Substitutions in an antibody Fv against a FimD/PapC C-terminal domain-containing protein

The target is a FimD/PapC C-terminal domain-containing protein from Enterobacter asburiae: MLVTLKRPNCLPVPFGAIATSSDPVMSGIVDETGTVYLAGIGETAQISVKWGNGTGQQCRASITQQSANQTESPNGIRSVSELCQQD

The starting Fv, with heavy (HC) and light (LC) chains each numbered sequentially: VH: QVQLQQSGPELVRPGVSVKISCKGSGYTFTDNDMHWVKQSHAESLEWIGVIDPEMGLINYNQKFKDKATMTVDISSSTAYLELARLTSEDSAIYYCARDARGRQYIEYWGQGTLVTVSS VL: DIVMTQTPKFLLVSAGDKVTITCKASQSIYSIVTWYQQKPGQSPKLLIYYASNRAAGVPDRFTGSGYGTDFTFTISTVQAEDLAVYFCQQLYDAPATFGGGTKVEIK

Every structure and every effect on binding below is a computed prediction, not a measurement.

1. The HC p.Gln104Ser mutant's predicted engagement with the target remains about steady. In CDR-H3, Gln104 rests against target Pro12, which the shorter serine only grazes, and HC Met55 loses its contact with target Ser81. Neither contact seems to count for much here. The starting design stays the incumbent.

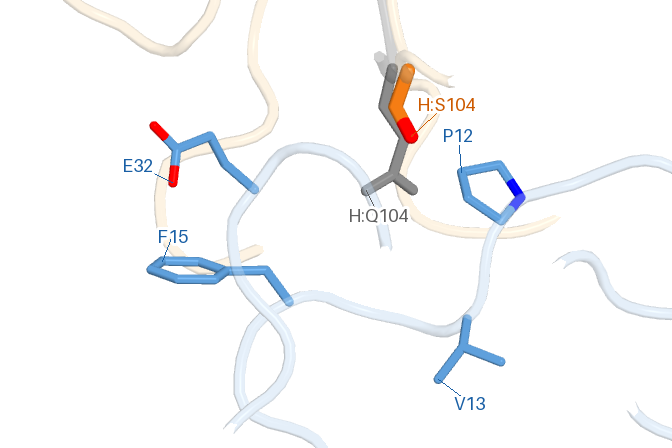
HC p.Gln104Ser, with the old side chain in gray, the new one in orange, and target Pro12, Val13, Phe15 and Glu32 in blue. Dashes in these pictures mark polar contacts in a single prediction; a bond that most other predictions lack is treated as absent in the text.

2. What LC p.Ser31Thr does, basically, is leave predicted binding as it was. This CDR-L1 position only brushes target Phe15, and threonine's extra methyl group does not change that. The substitution is not kept.

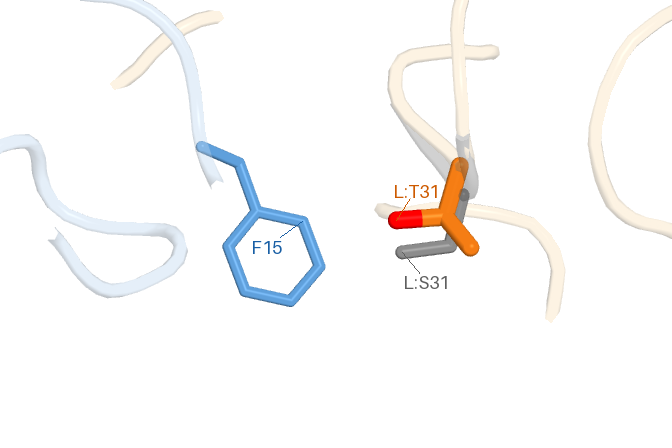
LC p.Ser31Thr beside target Phe15.

3. With HC p.Gly102Ala, the complex is expected to form about as readily. Gly102 in CDR-H3 skims target Thr33 and Gly34, while alanine settles against Thr33. However, HC Arg103 loses its own contact with Thr33 and ends up near target Lys6, another positive charge. HC Leu57 also leaves target Pro8, and LC Tyr30 leaves target Phe15. Gains and losses plausibly cancel, and the incumbent stays.

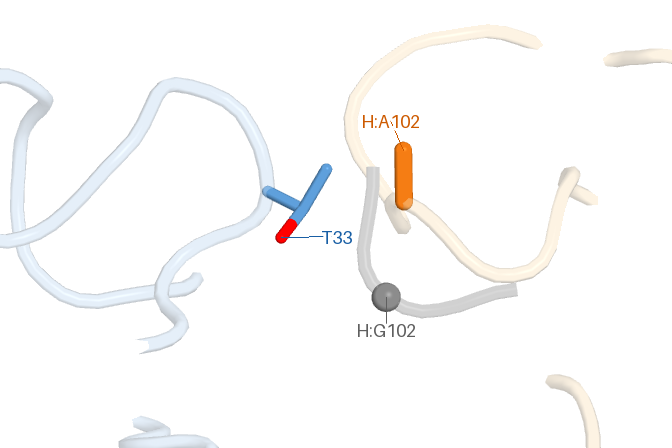
HC p.Gly102Ala beside target Thr33.

4. The predicted interface for HC p.Asp52Ser/p.Gly102Thr is worse than the incumbent's. The mutant cannot be placed reliably on the target, so its contacts are unknown. Serine gives up the charge that lets Asp52 in CDR-H2 form a salt bridge with target Lys6, and threonine puts a branched side chain where CDR-H3 had a flexible glycine. Either could be responsible, and both are dropped.

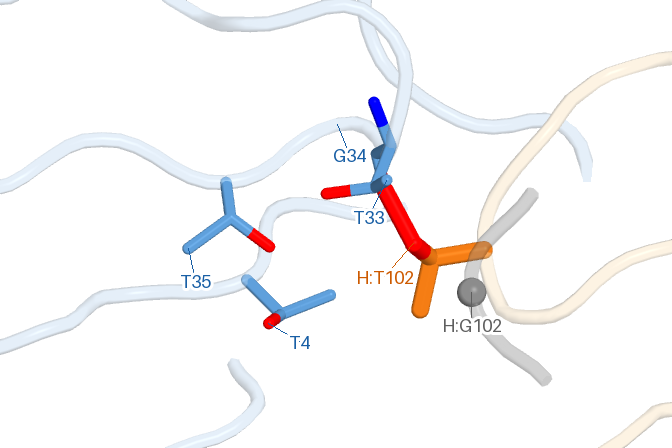
HC p.Gly102Thr with target Thr4, Thr33, Gly34 and Thr35.

5. For LC p.Tyr92Asp, the predicted verdict is a roughly equivalent binder. The tyrosine in CDR-L3 lies against target Pro14, whereas aspartate makes only glancing contact with target Arg7 and Leu11. Neighboring LC Asp93 also loses its salt bridge to Arg7. The contacts don't explain why these losses cost so little. Tyr92 stays.

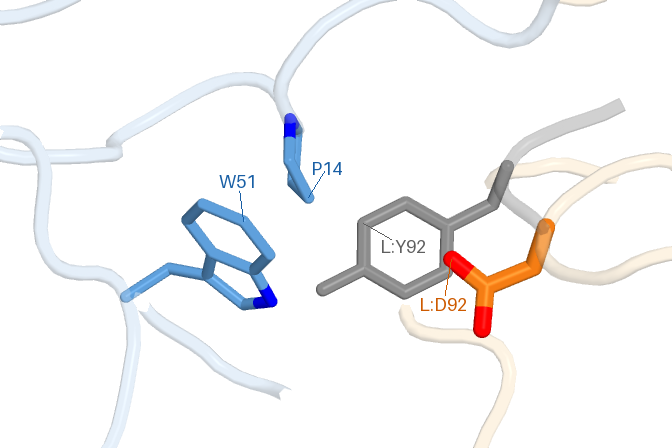
LC p.Tyr92Asp with target Pro14 and Trp51.

6. The LC p.Tyr30Ser mutant's modelled engagement with the target holds about level. Tyr30 in CDR-L1 leans on target Phe15, and serine finds no lasting partner. HC Met55 and Leu57 also lose target Ser81 and Pro8, respectively. CDR-H3 appears to compensate: HC Gly102 makes a backbone-to-backbone hydrogen bond with target Gly34, and HC Arg103 meets target Glu32 in a salt bridge. The starting design remains the incumbent.

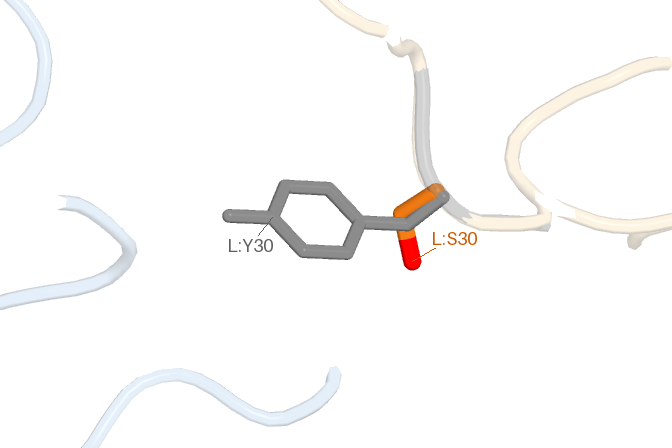
LC p.Tyr30Ser, with the old binder overlaid on the new pose and no target residue near enough to draw.

7. What HC p.Gly102Asn/LC p.Tyr30Met does is boost predicted binding by a large margin. Where glycine hardly reached the target, HC Asn102 sits against target Thr4 and Thr33, reasonable company for a small polar amide. The flexible LC Met30 contacts target Gly16 instead of Phe15. That phenylalanine now meets LC Tyr50, and its backbone hydrogen-bonds to HC Gln104. The LC Tyr92 backbone gains a hydrogen bond to target Arg7, while the HC contacts with target Ser81 and Pro8 go. The interface seems to resettle broadly, and neither substitution can take the credit alone. The double mutant becomes the incumbent.

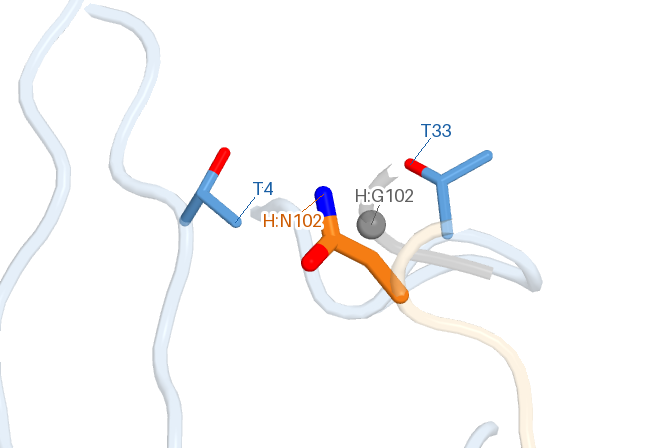
HC p.Gly102Asn with target Thr4 and Thr33.

8. If the binder takes LC p.Ala96Gly, its complex is predicted to form more readily. Neither residue at this CDR-L3 position holds a stable contact with the target, so the effect is probably indirect, perhaps through glycine giving the loop more freedom. LC Asp93 gains a hydrogen bond to target Asn9, HC Asn59 loses one to that residue's backbone, and LC Leu91 comes off target Leu11. Gly96 is carried forward.

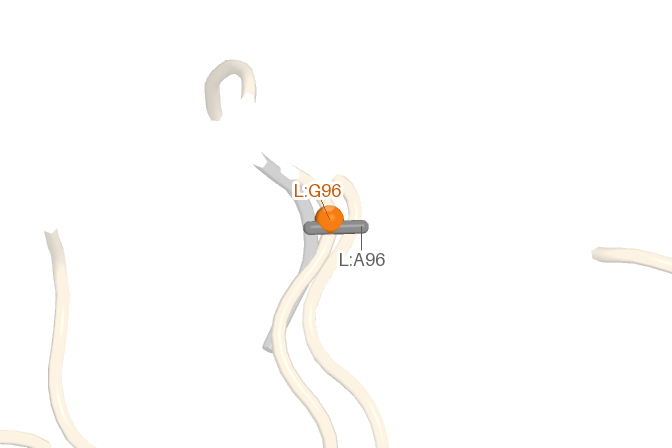
LC p.Ala96Gly, with no target residue close enough to show.

9. With HC p.Asp33Asn, the computed interface falls short of the incumbent's. Asp33 in CDR-H1 forms a salt bridge with target Lys6. Asparagine, nearly the same shape but neutral, hydrogen-bonds to Lys6 and to the backbone of target Cys10. HC Leu57 loses its contact with Cys10, and HC Asn102 leaves target Thr4. The likely lesson is that neutral hydrogen bonds do not replace the charge pairing here. Asp33 stays.

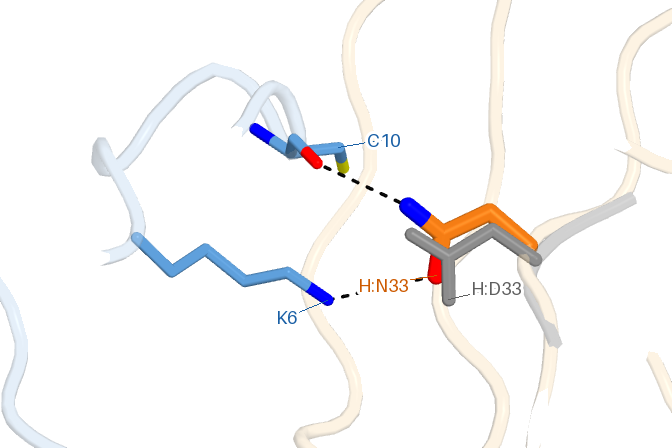
HC p.Asp33Asn with target Lys6 and Cys10.

10. For LC p.Tyr50Asp, the predicted verdict is a severely impaired binder. Tyr50 in CDR-L2 lies against target Phe15 and Glu32 and hydrogen-bonds to the Glu32 backbone. Aspartate keeps none of this, presumably because it is short and carries the same charge as Glu32. The losses spread to the hydrogen bonds from HC Gln104 to target Phe15 and from LC Tyr92 to target Trp51, and to the LC Met30 contact with target Gly16. HC Arg103 picks up contacts with Glu32, apparently too little to compensate. The mutant is discarded.

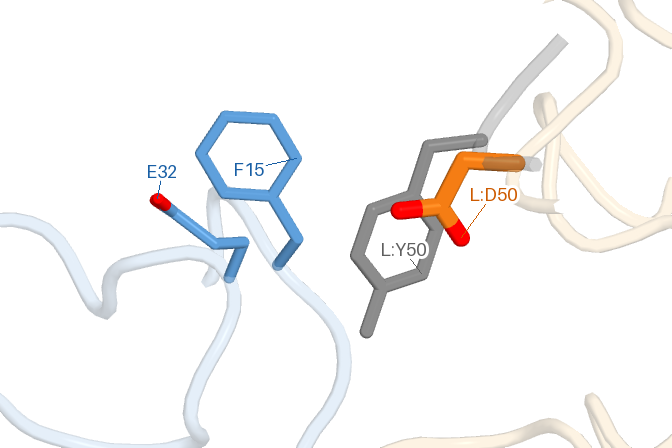
LC p.Tyr50Asp with target Phe15 and Glu32.

11. The HC p.Arg103Asn mutant's predicted engagement with the target fades. The long arginine in CDR-H3 rests on target Thr33, while asparagine only brushes target Pro12, Glu32 and Thr33. HC Asn102 loses its packing against Thr33 too. Since Arg103 has no salt bridge to the target in the incumbent, its reach may matter more than its charge. It is retained.

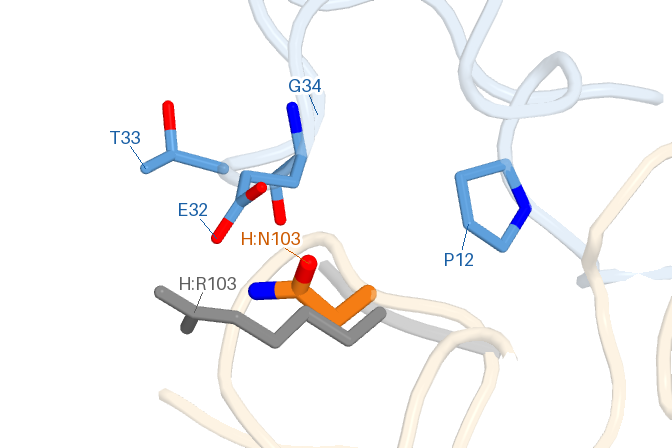
HC p.Arg103Asn with target Pro12, Glu32, Thr33 and Gly34.

12. What HC p.Gln104Ser does on the current incumbent is boost predicted binding. Serine again only grazes target Pro12, and the glutamine's hydrogen bond to the target Phe15 backbone disappears. But HC Asn102 trades its packing on target Thr33 for hydrogen bonds to the backbones of target Leu5 and Thr33. LC Met30 also reaches target Trp51, while LC Ile32 leaves target Pro14. The smaller residue may let CDR-H3 position the Asn102 amide better, which would explain why the same substitution is neutral in mutant 1, where HC 102 is glycine. Ser104 joins the incumbent.

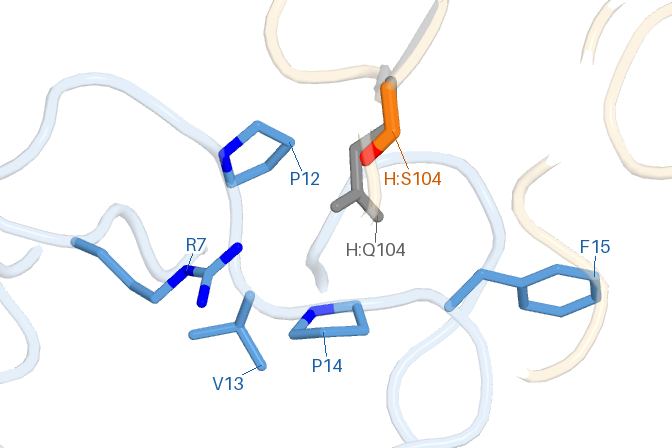
HC p.Gln104Ser with target Arg7, Pro12, Val13, Pro14 and Phe15.

13. With HC p.Val50His/LC p.Ala94Tyr, the complex is expected to form far less readily. HC Val50 in CDR-H2 sits against target Cys10, and LC Ala94 in CDR-L3 lightly touches target Asn9 and Leu11. Both replacements are bulkier and could crowd the same target loop. No dependable placement emerges for the mutant, though, so crowding is a guess and the two effects cannot be separated. Neither is kept.

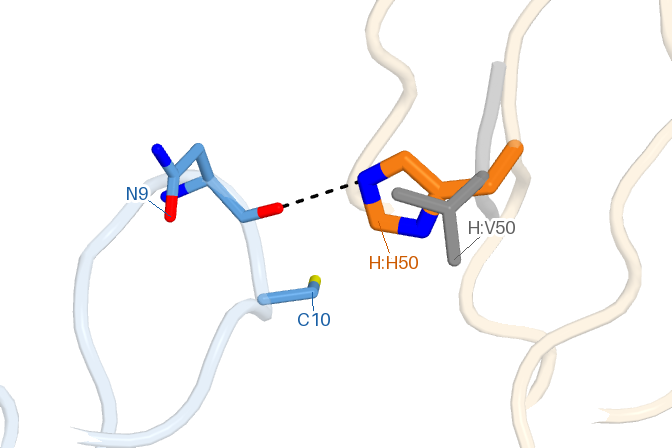
HC p.Val50His with target Asn9 and Cys10.

14. The predicted interface for LC p.Asn53Lys is about equal to the incumbent's. Asn53 in CDR-L2 scarcely reaches target Glu32, whereas lysine lies along it and forms a salt bridge. The new pairing may only just repay the cost of desolvating and ordering a long, charged side chain. Asn53 stays.

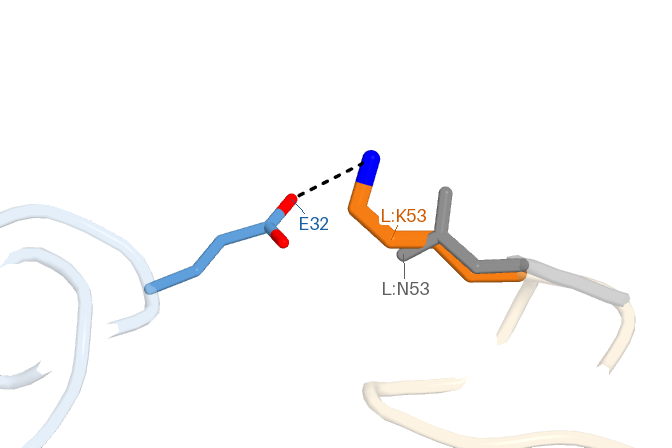
LC p.Asn53Lys beside target Glu32.

15. For LC p.Tyr50Met, the predicted verdict is an impaired binder. Methionine keeps the contact with target Phe15 but loses both the packing on target Glu32 and the hydrogen bond to its backbone. LC Ile32 shifts from target Phe15 to Pro14, LC Met30 leaves target Gly16, and HC Leu57 leaves target Cys10. Together with mutant 10, this suggests that a hydrophobic side chain does only part of the job of tyrosine's ring and hydroxyl. Tyr50 is retained.

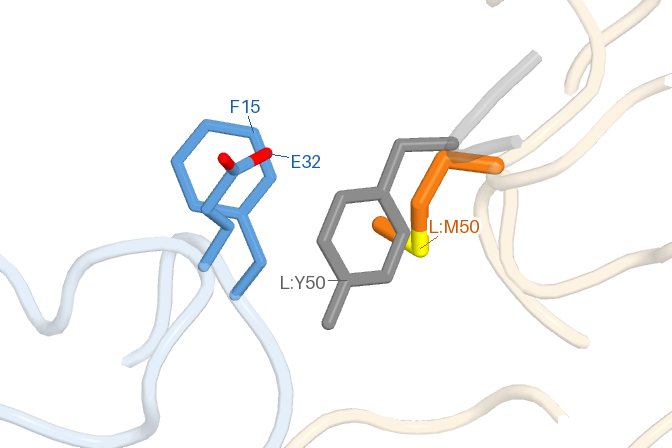
LC p.Tyr50Met with target Phe15 and Glu32.

16. The HC p.Asp52Pro mutant's modelled engagement with the target weakens. Proline swaps the salt bridge with target Lys6 for a nonpolar contact with target Cys10. Elsewhere in CDR-H2, Met55 loses target Leu83, and Leu57 loses both Lys6 and Cys10. New contacts from HC Asn102 to target Thr33 and from LC Ala94 to target Asn9 do not make up the difference. The missing charge is a plausible cause, consistent with mutant 4, and proline's rigid backbone may add to it. The incumbent stands.

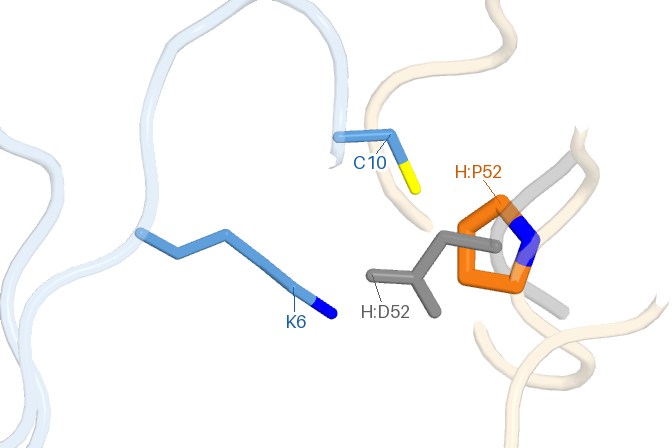
HC p.Asp52Pro with target Lys6 and Cys10.

The best design overall carries HC p.Gly102Asn/p.Gln104Ser and LC p.Tyr30Met/p.Ala96Gly. It is predicted to bind far better than the starting Fv, and its interface is modelled with confidence.

Its sequence: VH: QVQLQQSGPELVRPGVSVKISCKGSGYTFTDNDMHWVKQSHAESLEWIGVIDPEMGLINYNQKFKDKATMTVDISSSTAYLELARLTSEDSAIYYCARDARNRSYIEYWGQGTLVTVSS VL: DIVMTQTPKFLLVSAGDKVTITCKASQSIMSIVTWYQQKPGQSPKLLIYYASNRAAGVPDRFTGSGYGTDFTFTISTVQAEDLAVYFCQQLYDAPGTFGGGTKVEIK

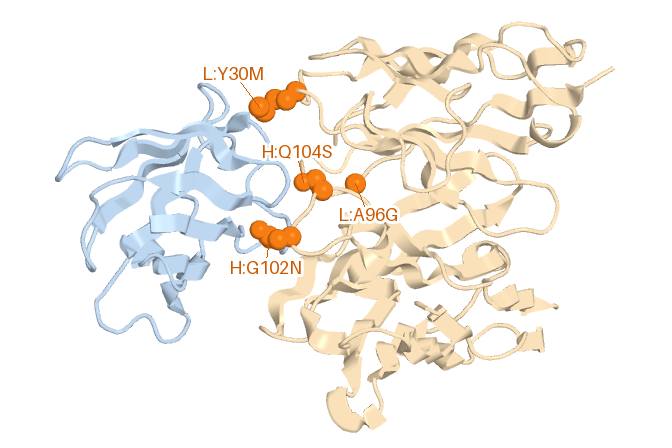
The whole final complex, with the target in pale blue, the binder in pale orange and the side chains that differ from the start as orange spheres.

So what does this target want? On the heavy chain, the predictions favor aspartates at HC 33 and 52, both paired with target Lys6. Around them, nonpolar HC Val50 and Leu57 cover target Cys10, HC Met55 meets target Leu83, and HC Asn59 hydrogen-bonds to the backbone of target Asn9. In CDR-H3 they favor a combination: an amide at HC 102 for the backbones of target Leu5 and Thr33, a long arginine at HC 103 resting on Thr33, and a small serine at HC 104, which helps only in the later background.

On the light chain, the clearest predicted preference is tyrosine at LC 50, spanning target Phe15 and Glu32. Hydrophobic LC Met30 and Ile32 cover target Phe15, Gly16 and Trp51, and glycine is favored at LC 96 despite making no lasting contact. LC Tyr92 and Asp93 both engage target Arg7, with Tyr92 also reaching target Pro14, Trp51 and Gln57, although the starting design tolerates losing that tyrosine.

The predictions argue against neutralizing either aspartate at target Lys6, replacing LC Tyr50 with an acidic or merely hydrophobic residue, shortening HC Arg103, or enlarging HC 50 and LC 94 together. An extra salt bridge from LC 53 to target Glu32 brings no clear predicted gain.